The target is a CheY-like receiver protein from Bacillales (annotated FOG: CheY-like receiver), or possibly one domain of it.

Target sequence: MAIAVVVNDEGIVTPIVEGTILRIIQQDHSVEDLRNPALDLTEGRRGATLRKAIELGATTFVAPPETFCELSYKKAQEEQISFINIPANQSFAQVAEQLKSGTIQQSNELPADEVVASAPVTK

Starting minibinder sequence: DLNRPVTREEYLRYREELKRKALRYRRRHGVSERETRRYLRNALDDLGFIYHDGLSKRAVRRLLRKFD

Co-folded model of the target and the binder:
């Protein structure tokens, strides 16, 4: 049972499409970093990173606003991914501290306004 | 068959169709160029998800209808 998070080079937790590193946090709190798969695509970027995280055994994804779009969110839910919803611009250190202290909440849903719309909303 | 995965050739054609639909949508609804680019970028990301995740033509048709 592992936790996936995307971070940038400054150690900030970012949406999938804005970060450079896919970080996998193991149950013993050890960390494995990979190049974010989203960097290798111009389209389907969120899905690529989600697939890799699941392949690596992640059951939880740390999600600031706009981490998922409608289709990747649906896929994550179908794969029974739990979400750790956080505000934008939090550092990985802050998130890691919350994980160790057990104060972080997981959910099977994200706020609807934080999931990116794949097309214009009617007028 | 609407239930089979989208082929690479179909994906490339749908990319161009989606671009055309977004431009038409912009003209019909008076959406700014910046806002249009934002929605198109997000829609293209979902189209790429459809192709790379092996989803079908049915999923593409749902996506395209959002720009009608």
């Amino acid at each position: 049972m592992a936790i996936a998070v995307v971070v940038n080079d400054e150690g900030i937790v970012t949406p999938i499409v804005e970060g450079t590193i896919l970080r996998i946090i193991q149950q013993d709190h050890s960390v494995e970093d990979l190049r974010n798969p989203a960097l290798d695509l111009t389209e389907g970027r969120r899905g690529a990173t989600l697939r890799k995280a699941i392949e690596l055994g992640a059951t939880t994804f740390v999600a600031p606003p706009e981490t998922f779009c409608e289709l990747s969110y649906k896929k994550a839910q179908e794969e029974q991914i739990s979400f750790i919803n956080i505000p934008a611009n939090q550092s990985f250190a802050q998130v890691a501290e919350q994980l160790k202290s057990g104060t972080i909440q997981q959910s099977n849903e994200l706020p609807a306004d934080e999931v990116v719309a794949s097309a214009p909303v009617t007028k | 068959d609407l239930n089979r995965p989208v082929t690479r050739e179909e994906y490339l054609r749908y990319r161009e169709e989606l671009k055309r639909k977004a431009l038409r949508y912009r003209r019909r609804h008076g959406v700014s160029e910046r806002e249009t680019r934002r929605y198109l970028r997000n829609a293209l990301d979902d189209l790429g998800f459809i192709y790379h995740d092996g989803l079908s033509k049915r999923a593409v048709r749902r996506l395209l209808r959002k720009f009608d």

All structures and binding effects described here are computed predictions, not measurements.

## Trial 1: positions 42 and 49

Binder helix 2 takes two substitutions, N to V at position 42 and F to R at position 49. N42 rests on target V116 and hydrogen-bonds to the A117 backbone, while F49 covers target G47, L71 and K75.

Relative to the starting design, the pair is predicted to strongly disfavor complex formation and is dropped. No reliable bound structure emerges. Valine cannot make the side-chain hydrogen bond, and arginine brings positive charge near target K75, so either could be responsible.

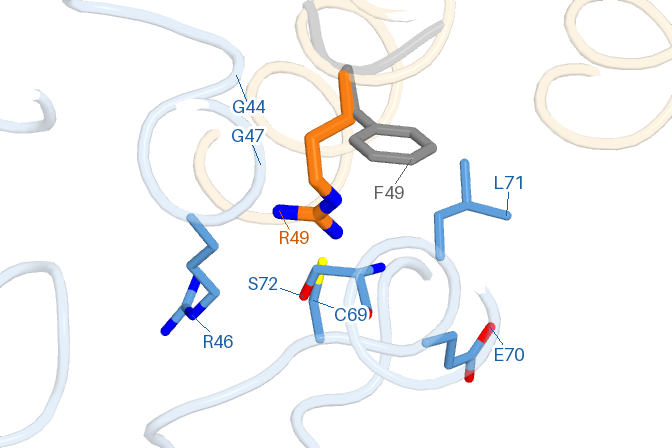
F to R at position 49, overlaid on the earlier pose, with the old side chain gray, the new one orange and target residues, including G47, L71 and S72, blue. Only one of the repeated predictions is pictured each time, with dashes for its possible hydrogen bonds; the text goes by what most predictions agree on, which may be fewer bonds.

## Trial 2: positions 43 and 52

The substitutions are A to V at position 43 and H to E at position 52, in helix 2. Binder A43 shares a backbone hydrogen bond with target S118, and binder H52 lies against target L41.

As modeled, the pair appears to impair binding severely, so the starting design stays. The variant has no dependable placement. Crowding by the branched valine or a poor match between glutamate and target L41 are possible causes.

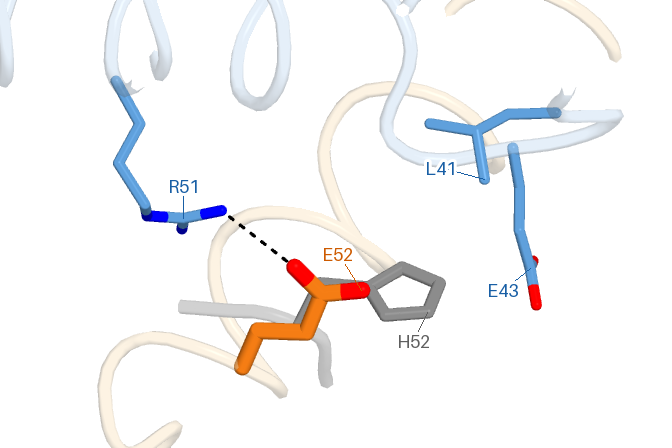
H to E at position 52, with target L41, E43 and R51.

## Trial 3: position 46

The substitution is D to E at position 46, in helix 2. Binder D46 contacts target L71, hydrogen-bonds to S118 and sits near the similarly charged E70.

The variant's predicted grip on the target is tighter than before, and it becomes the best design so far. Binder E46 still touches target L71 and S118, now reaches C69 and hydrogen-bonds to the L71 backbone. The extra methylene probably seats the carboxylate better against this stretch of target, despite the nearby negative charge.

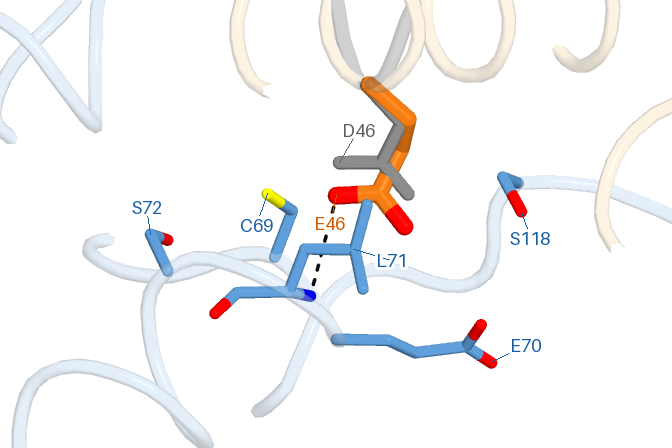
D to E at position 46, with target C69, E70, L71, S72 and S118.

## Trial 4: positions 43 and 52

A to V at position 43 and H to E at position 52 are now applied to the binder carrying E46. Here A43 only grazes target S118, and H52 still leans on target L41.

Relative to the best design so far, the pair is predicted to strongly disfavor complex formation and is discarded. Again no trustworthy complex forms, suggesting that binder E46 cannot offset the disruption.

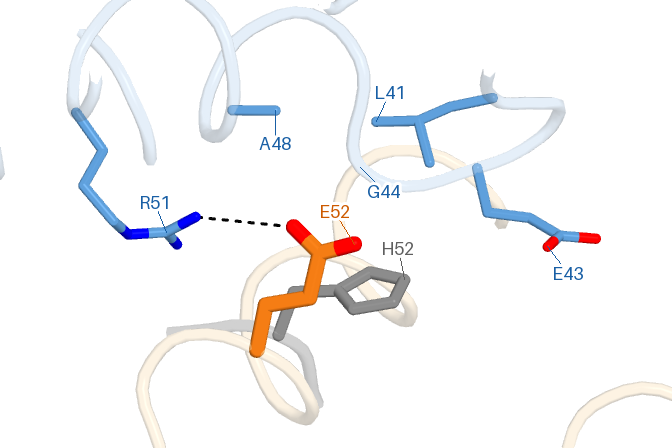
H to E at position 52, with target L41, E43, G44, A48 and R51.

## Trial 5: position 29

The substitution is H to R at position 29, a helix 1 site with no persistent target contact.

The modeled change appears to leave binding essentially unaffected and is not carried forward. Binder R29 brushes target T122, probably too lightly to matter. Binder N42 loses contact with target S118, and binder D53 its salt bridge to target K75, at no evident net cost.

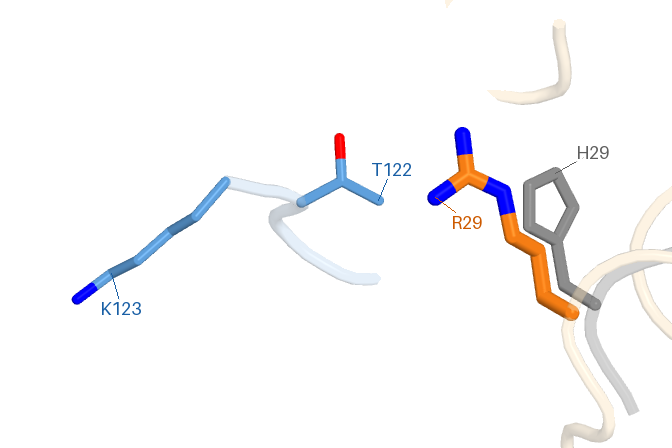
H to R at position 29, with target T122 and K123.

## Trial 6: positions 25 and 49

This trial combines Y to E at position 25 with F to Y at position 49. Binder Y25, in helix 1, rests on target P120, and binder F49 covers target G47, L71 and K75.

The variant's computed grip is looser than before, and it is set aside. E25 makes no lasting contact, although binder V31 now meets target P120. Y49 keeps target G47 and L71 but leaves K75, which also loses its salt bridge to binder D53. Removing a ring from the proline or adding a hydroxyl to a nonpolar contact could each be the cost.

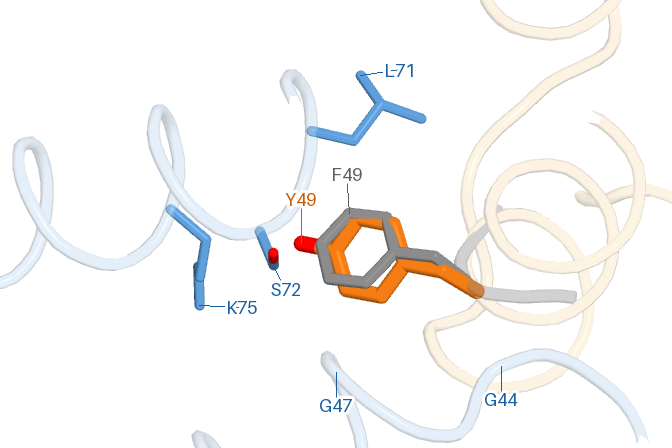
F to Y at position 49, with target G47, L71, S72 and K75.

## Trial 7: positions 41 and 49

Helix 2 takes R to A at position 41 and F to L at position 49. Binder R41 has no stable partner on the target, whereas F49 lies across target G47, L71 and K75.

Relative to the best design so far, the pair is predicted to favor complex formation, and both substitutions are kept. L49 sits against target L71 and S72, and A41 skims target R45. Binder D45 gains a salt bridge to target R45, and binder N42 a hydrogen bond to target R46. The backbone-to-backbone bond with target G44 passes from binder D45 to L44.

The smaller leucine may let the helix settle differently, and removing the arginine may ease repulsion from target R45. Neither can be credited alone.

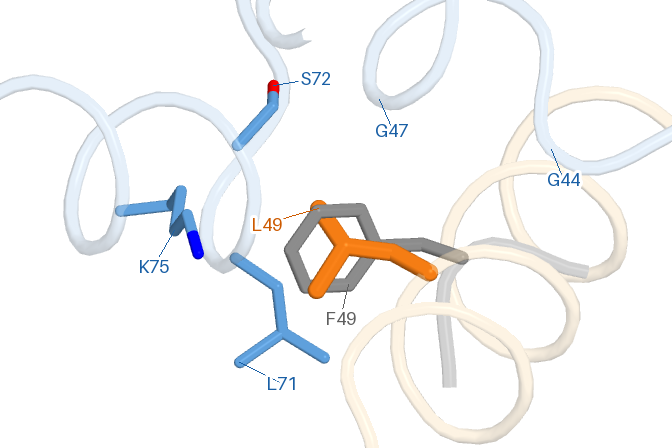
F to L at position 49, with target G44, G47, L71, S72 and K75.

## Trial 8: position 37

The substitution is R to E at position 37, in helix 2, where the arginine makes no sustained target contact.

In the model, this charge reversal appears to leave binding about the same, and it is not retained. The glutamate finds no partner either, so the site is probably too remote for its charge to matter.

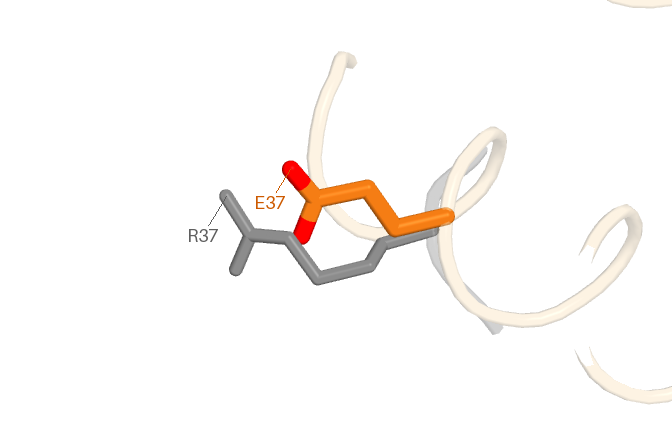
R to E at position 37, with no target residue near enough to draw.

## Trial 9: position 44

The substitution is L to K at position 44, in helix 2. Binder L44 lies against target E43 and shares a backbone hydrogen bond with target G44.

The variant's expected grip is looser than before, so leucine stays. K44 only brushes those residues, and the backbone bond returns to binder D45. Lysine could in principle pair with target E43, but no salt bridge appears, suggesting that packing matters more here than opposite charge.

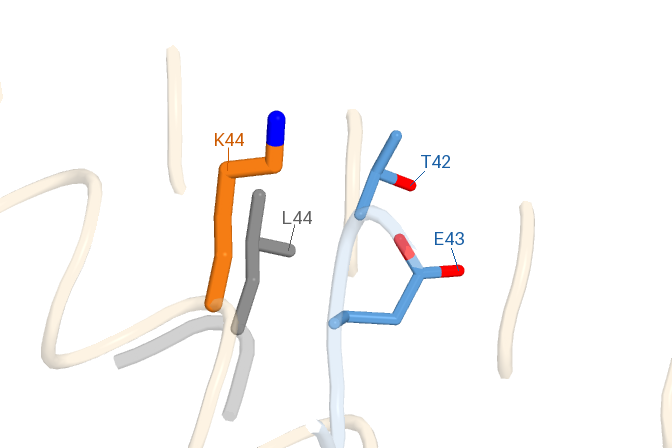
L to K at position 44, with target T42 and E43.

## Trial 10: positions 44 and 67

The substitutions are L to Y at position 44 and F to D at position 67. Binder L44 engages target E43 and G44, while F67, in helix 3, covers target A119 and P120.

Relative to the best design so far, the pair is predicted to disfavor complex formation by a wide margin and is dropped. Y44 preserves the leucine's contacts, but D67 hardly reaches its partners, and binder N42 lets go of target A117 and S118. This points toward the exchange of a hydrophobic ring for a short acid, though that change is not tested alone.

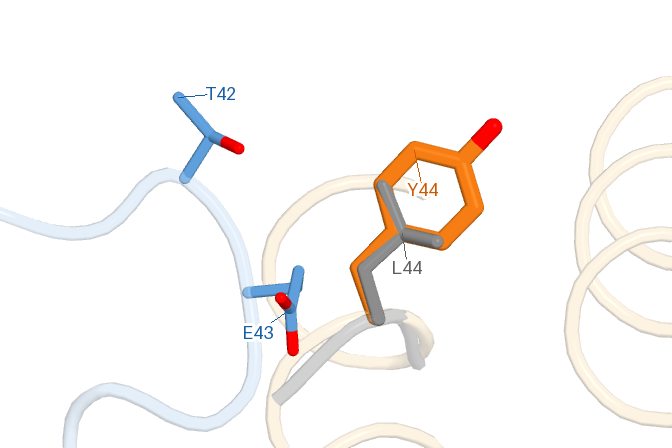
L to Y at position 44, with target T42 and E43.

## Trial 11: positions 46 and 48

Helix 2 takes E to H at position 46 and G to S at position 48. Binder E46 nestles against target C69, L71 and S118, hydrogen-bonding to S118 and the backbone of E70 and L71. Binder G48 lightly touches target G44.

The modeled pair appears to impair binding greatly and is discarded. No credible bound arrangement results. Histidine probably cannot reproduce the carboxylate's hydrogen bonds, and serine may add crowding.

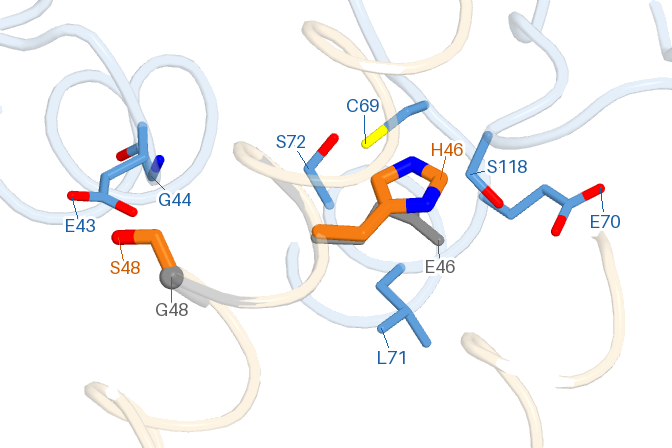
E to H at position 46 and G to S at position 48, overlaid on the earlier pose, with target G44, C69, E70, L71 and S118.

## Trial 12: position 46

The single substitution is E to L at position 46, replacing the side chain that hydrogen-bonds to target E70, L71 and S118.

The variant's predicted grip is far looser than before, so glutamate stays. The binder cannot be placed reliably. Leucine offers bulk but no side-chain hydrogen bonds, which suggests that the polar contacts here help anchor the complex.

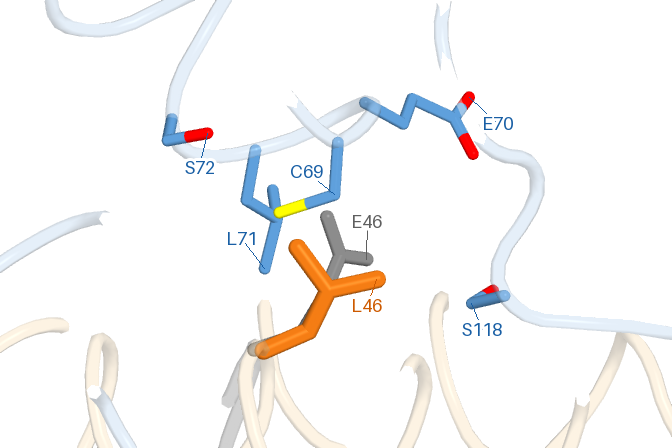
E to L at position 46, with target C69, E70, L71, S72 and S118.

## Trial 13: positions 15 and 45

The substitutions are R to H at position 15 and D to Y at position 45. Binder R15, in helix 1, forms a salt bridge with target E43. Binder D45, in helix 2, pairs with target R45 and R46 and hydrogen-bonds to the backbone of target G44 and R45.

Relative to the best design so far, the pair is computed to strongly disfavor complex formation and is dropped. No well-defined complex emerges. Both changes remove a charge that complements the target, so either or both may be responsible.

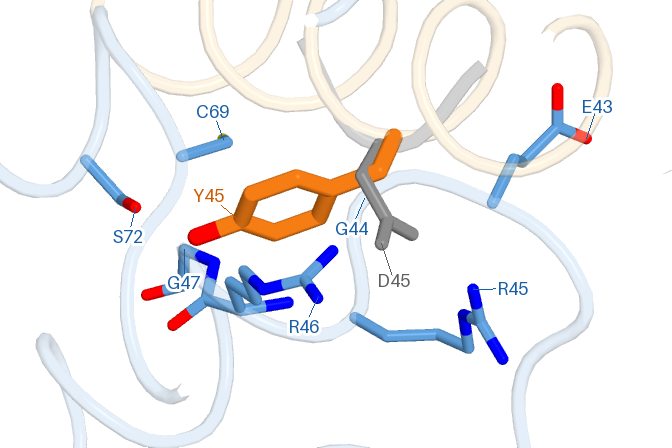
D to Y at position 45, overlaid on the earlier pose, with target E43, G44, R45 and R46.

## Trial 14: positions 43 and 45

This trial pairs A to I at position 43 with D to E at position 45. Binder A43 grazes target S118, and binder D45 bridges target R45 and R46.

As modeled, the pair appears to impair binding severely and is not kept. I43 presses on target S118. E45 holds target G44 and R45 but loses the R46 salt bridge. Bonds from binder N42, L44 and D53 to target R46, G44 and K75, respectively, also disappear. One or both larger side chains may displace the helix, even though charge is conserved.

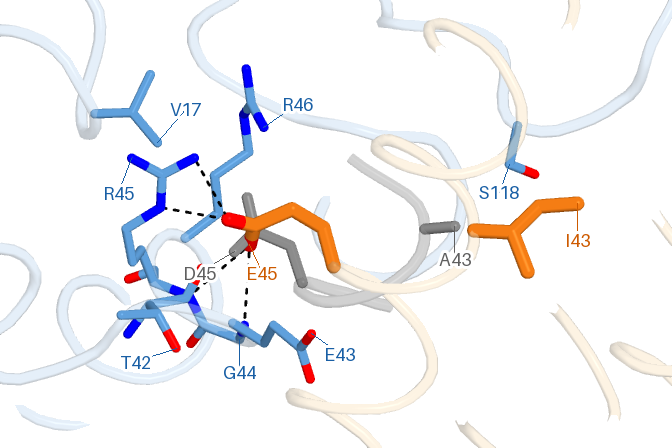
D to E at position 45 and A to I at position 43, with target E43, G44, R45, R46 and S118.

## Trial 15: positions 25 and 42

The substitutions are Y to V at position 25 and N to F at position 42. Binder Y25 rests on target P120. Binder N42 touches target V116 and S118 and hydrogen-bonds to target R46 and the A117 backbone.

The variant's computed grip is much looser than before, and it is set aside. No convincing bound structure is found. Phenylalanine may be too large and nonpolar for the asparagine's site, although valine could contribute too.

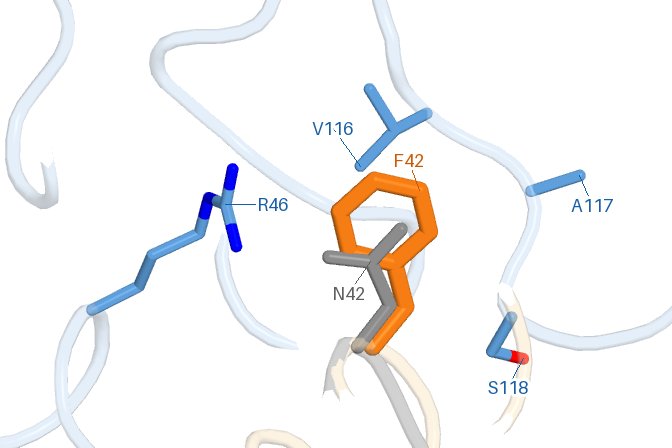
N to F at position 42, with target R46, V116, A117 and S118.

## Trial 16: positions 26 and 29

Helix 1 takes R to Y at position 26 and H to R at position 29. Neither original residue contacts the target consistently.

Relative to the best design so far, the pair is predicted to favor complex formation, and both are carried forward. Y26 skims target S118, A119 and P120, and R29 brushes target K123. Binder Y39 trades target A119 for T122, and binder K66 settles against target S118. Binder Y25 leaves target P120, and binder N42 loses its bond to target A117.

These light, mixed contacts do not clearly explain the gain. R29 alone makes little difference in trial 5, which hints at Y26 or the combination, but that background differs.

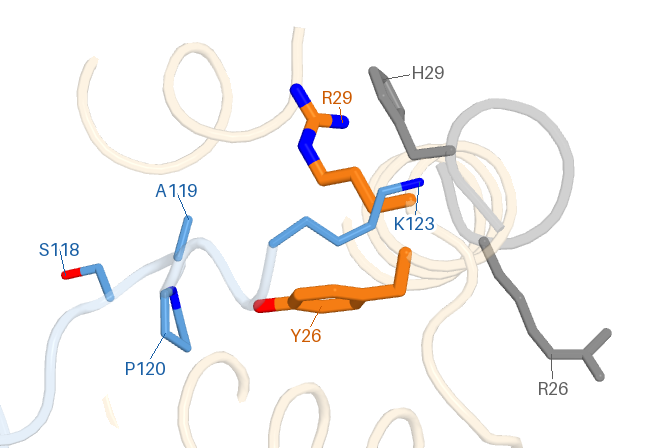
R to Y at position 26 and H to R at position 29, with target S118, A119, P120 and K123.

## Trial 17: positions 26 and 63

The substitutions are Y to R at position 26 and L to F at position 63. Binder Y26 lightly touches target S118 through P120, and L63, in helix 3, just reaches target S118.

The modeled pair appears to impair binding greatly and is discarded. R26 has no lasting contact, while F63 lies against target L71 and S118. Despite some new contacts nearby, binder K66 loses its hold on target S118, and binder Y39 leaves target T122. The ring may disturb its neighbors, or losing the tyrosine may be costly.

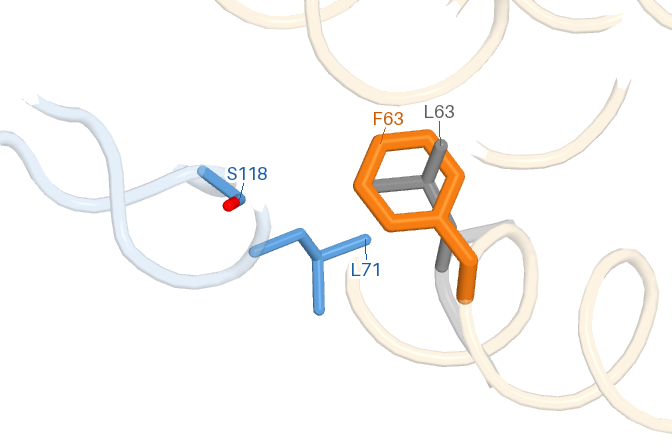
L to F at position 63, with target L71 and S118.

## Trial 18: positions 44 and 46

This trial combines L to H at position 44 with E to Q at position 46. Binder L44 engages target E43 and G44, and binder E46 holds target C69, E70, L71 and S118.

The variant's predicted grip is looser than before, and neither change is kept. H44 retains the leucine's contacts. Q46 keeps hydrogen bonds to target L71 and S118 but not to the E70 backbone, and binder K66 loses its hydrogen bond to target S118. A neutral amide probably suits these backbone NH groups less well than a carboxylate, though histidine may share the blame.

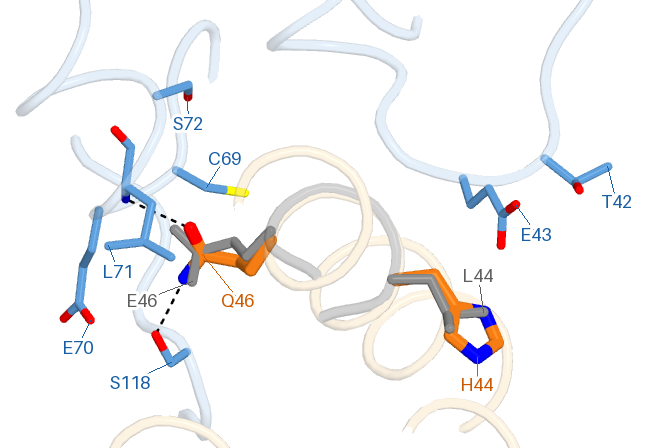
E to Q at position 46 and L to H at position 44, with target E43, C69, E70, L71 and S118.

## Trial 19: positions 46 and 49

E to D at position 46 and L to F at position 49 restore the starting residues. Binder E46 contacts target C69, E70, L71 and S118, and binder L49 touches target G47, L71 and S72.

Relative to the best design so far, the pair is predicted to disfavor complex formation and is dropped. D46 still hydrogen-bonds to target L71 and S118 but misses C69 and the E70 backbone. F49 swaps target S72 for K75, and the backbone bond with target G44 shifts from binder L44 to D45. Shorter reach at 46 and greater bulk at 49 may both contribute.

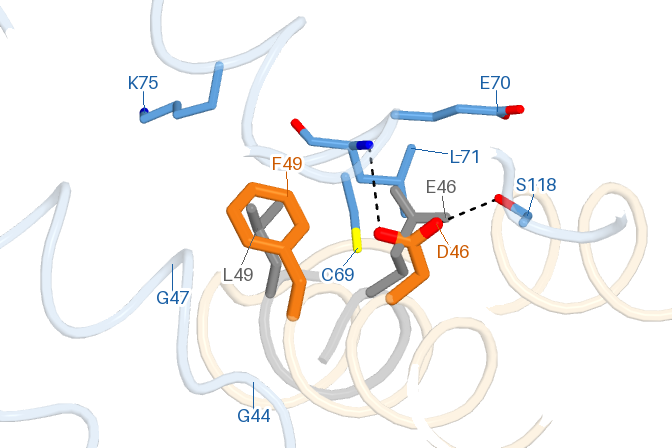
E to D at position 46 and L to F at position 49, with target G47, C69, E70, L71, K75 and S118.

## The resulting design

The overall best is the trial 16 design, predicted to bind far better than the start. It carries R to Y at position 26, H to R at position 29, R to A at position 41, D to E at position 46 and F to L at position 49.

Final sequence: DLNRPVTREEYLRYREELKRKALRYYRRRGVSERETRRYLANALDELGLIYHDGLSKRAVRRLLRKFD

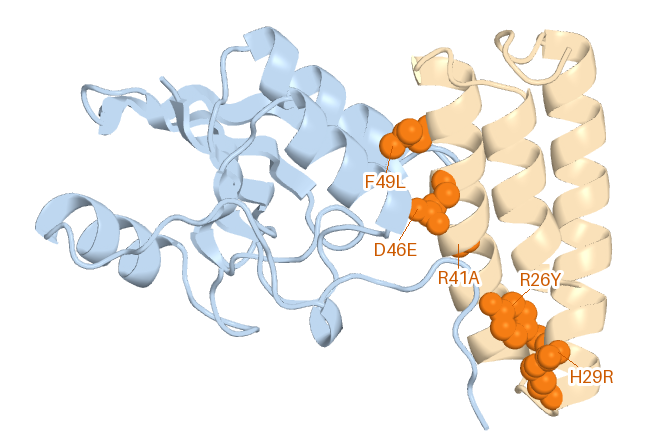
The whole final complex, with the target pale blue, the binder pale orange and side chains that differ from the start as orange spheres.

## What this target wants

The predictions favor an interface carried by binder helix 2, with acids of particular lengths. Glutamate at 46 reaches the backbone of target E70 and L71, while aspartate at 45 pairs with target R45 and R46. Around them, the favored residues are a small polar asparagine at 42, alanines at 41 and 43, and leucines at 44 and 49, against target E43 and L71 respectively. Binder I50 adds packing on target L71.

Complementary charges surround this core, with binder R15 facing target E43, R38 facing target E66, D53 facing target R51 and K75, and K66 facing target E70. Aromatic residues at binder positions 25, 26, 39 and 67 line the target's tail from A119 to T122.

The predictions argue most directly against shortening the acid at 46 or making it hydrophobic, and against lysine at 44. Paired substitutions suggest, less certainly, avoiding extra bulk at 43 and 45, hydrophobic residues at 42, and charge at 25, 49 and 67.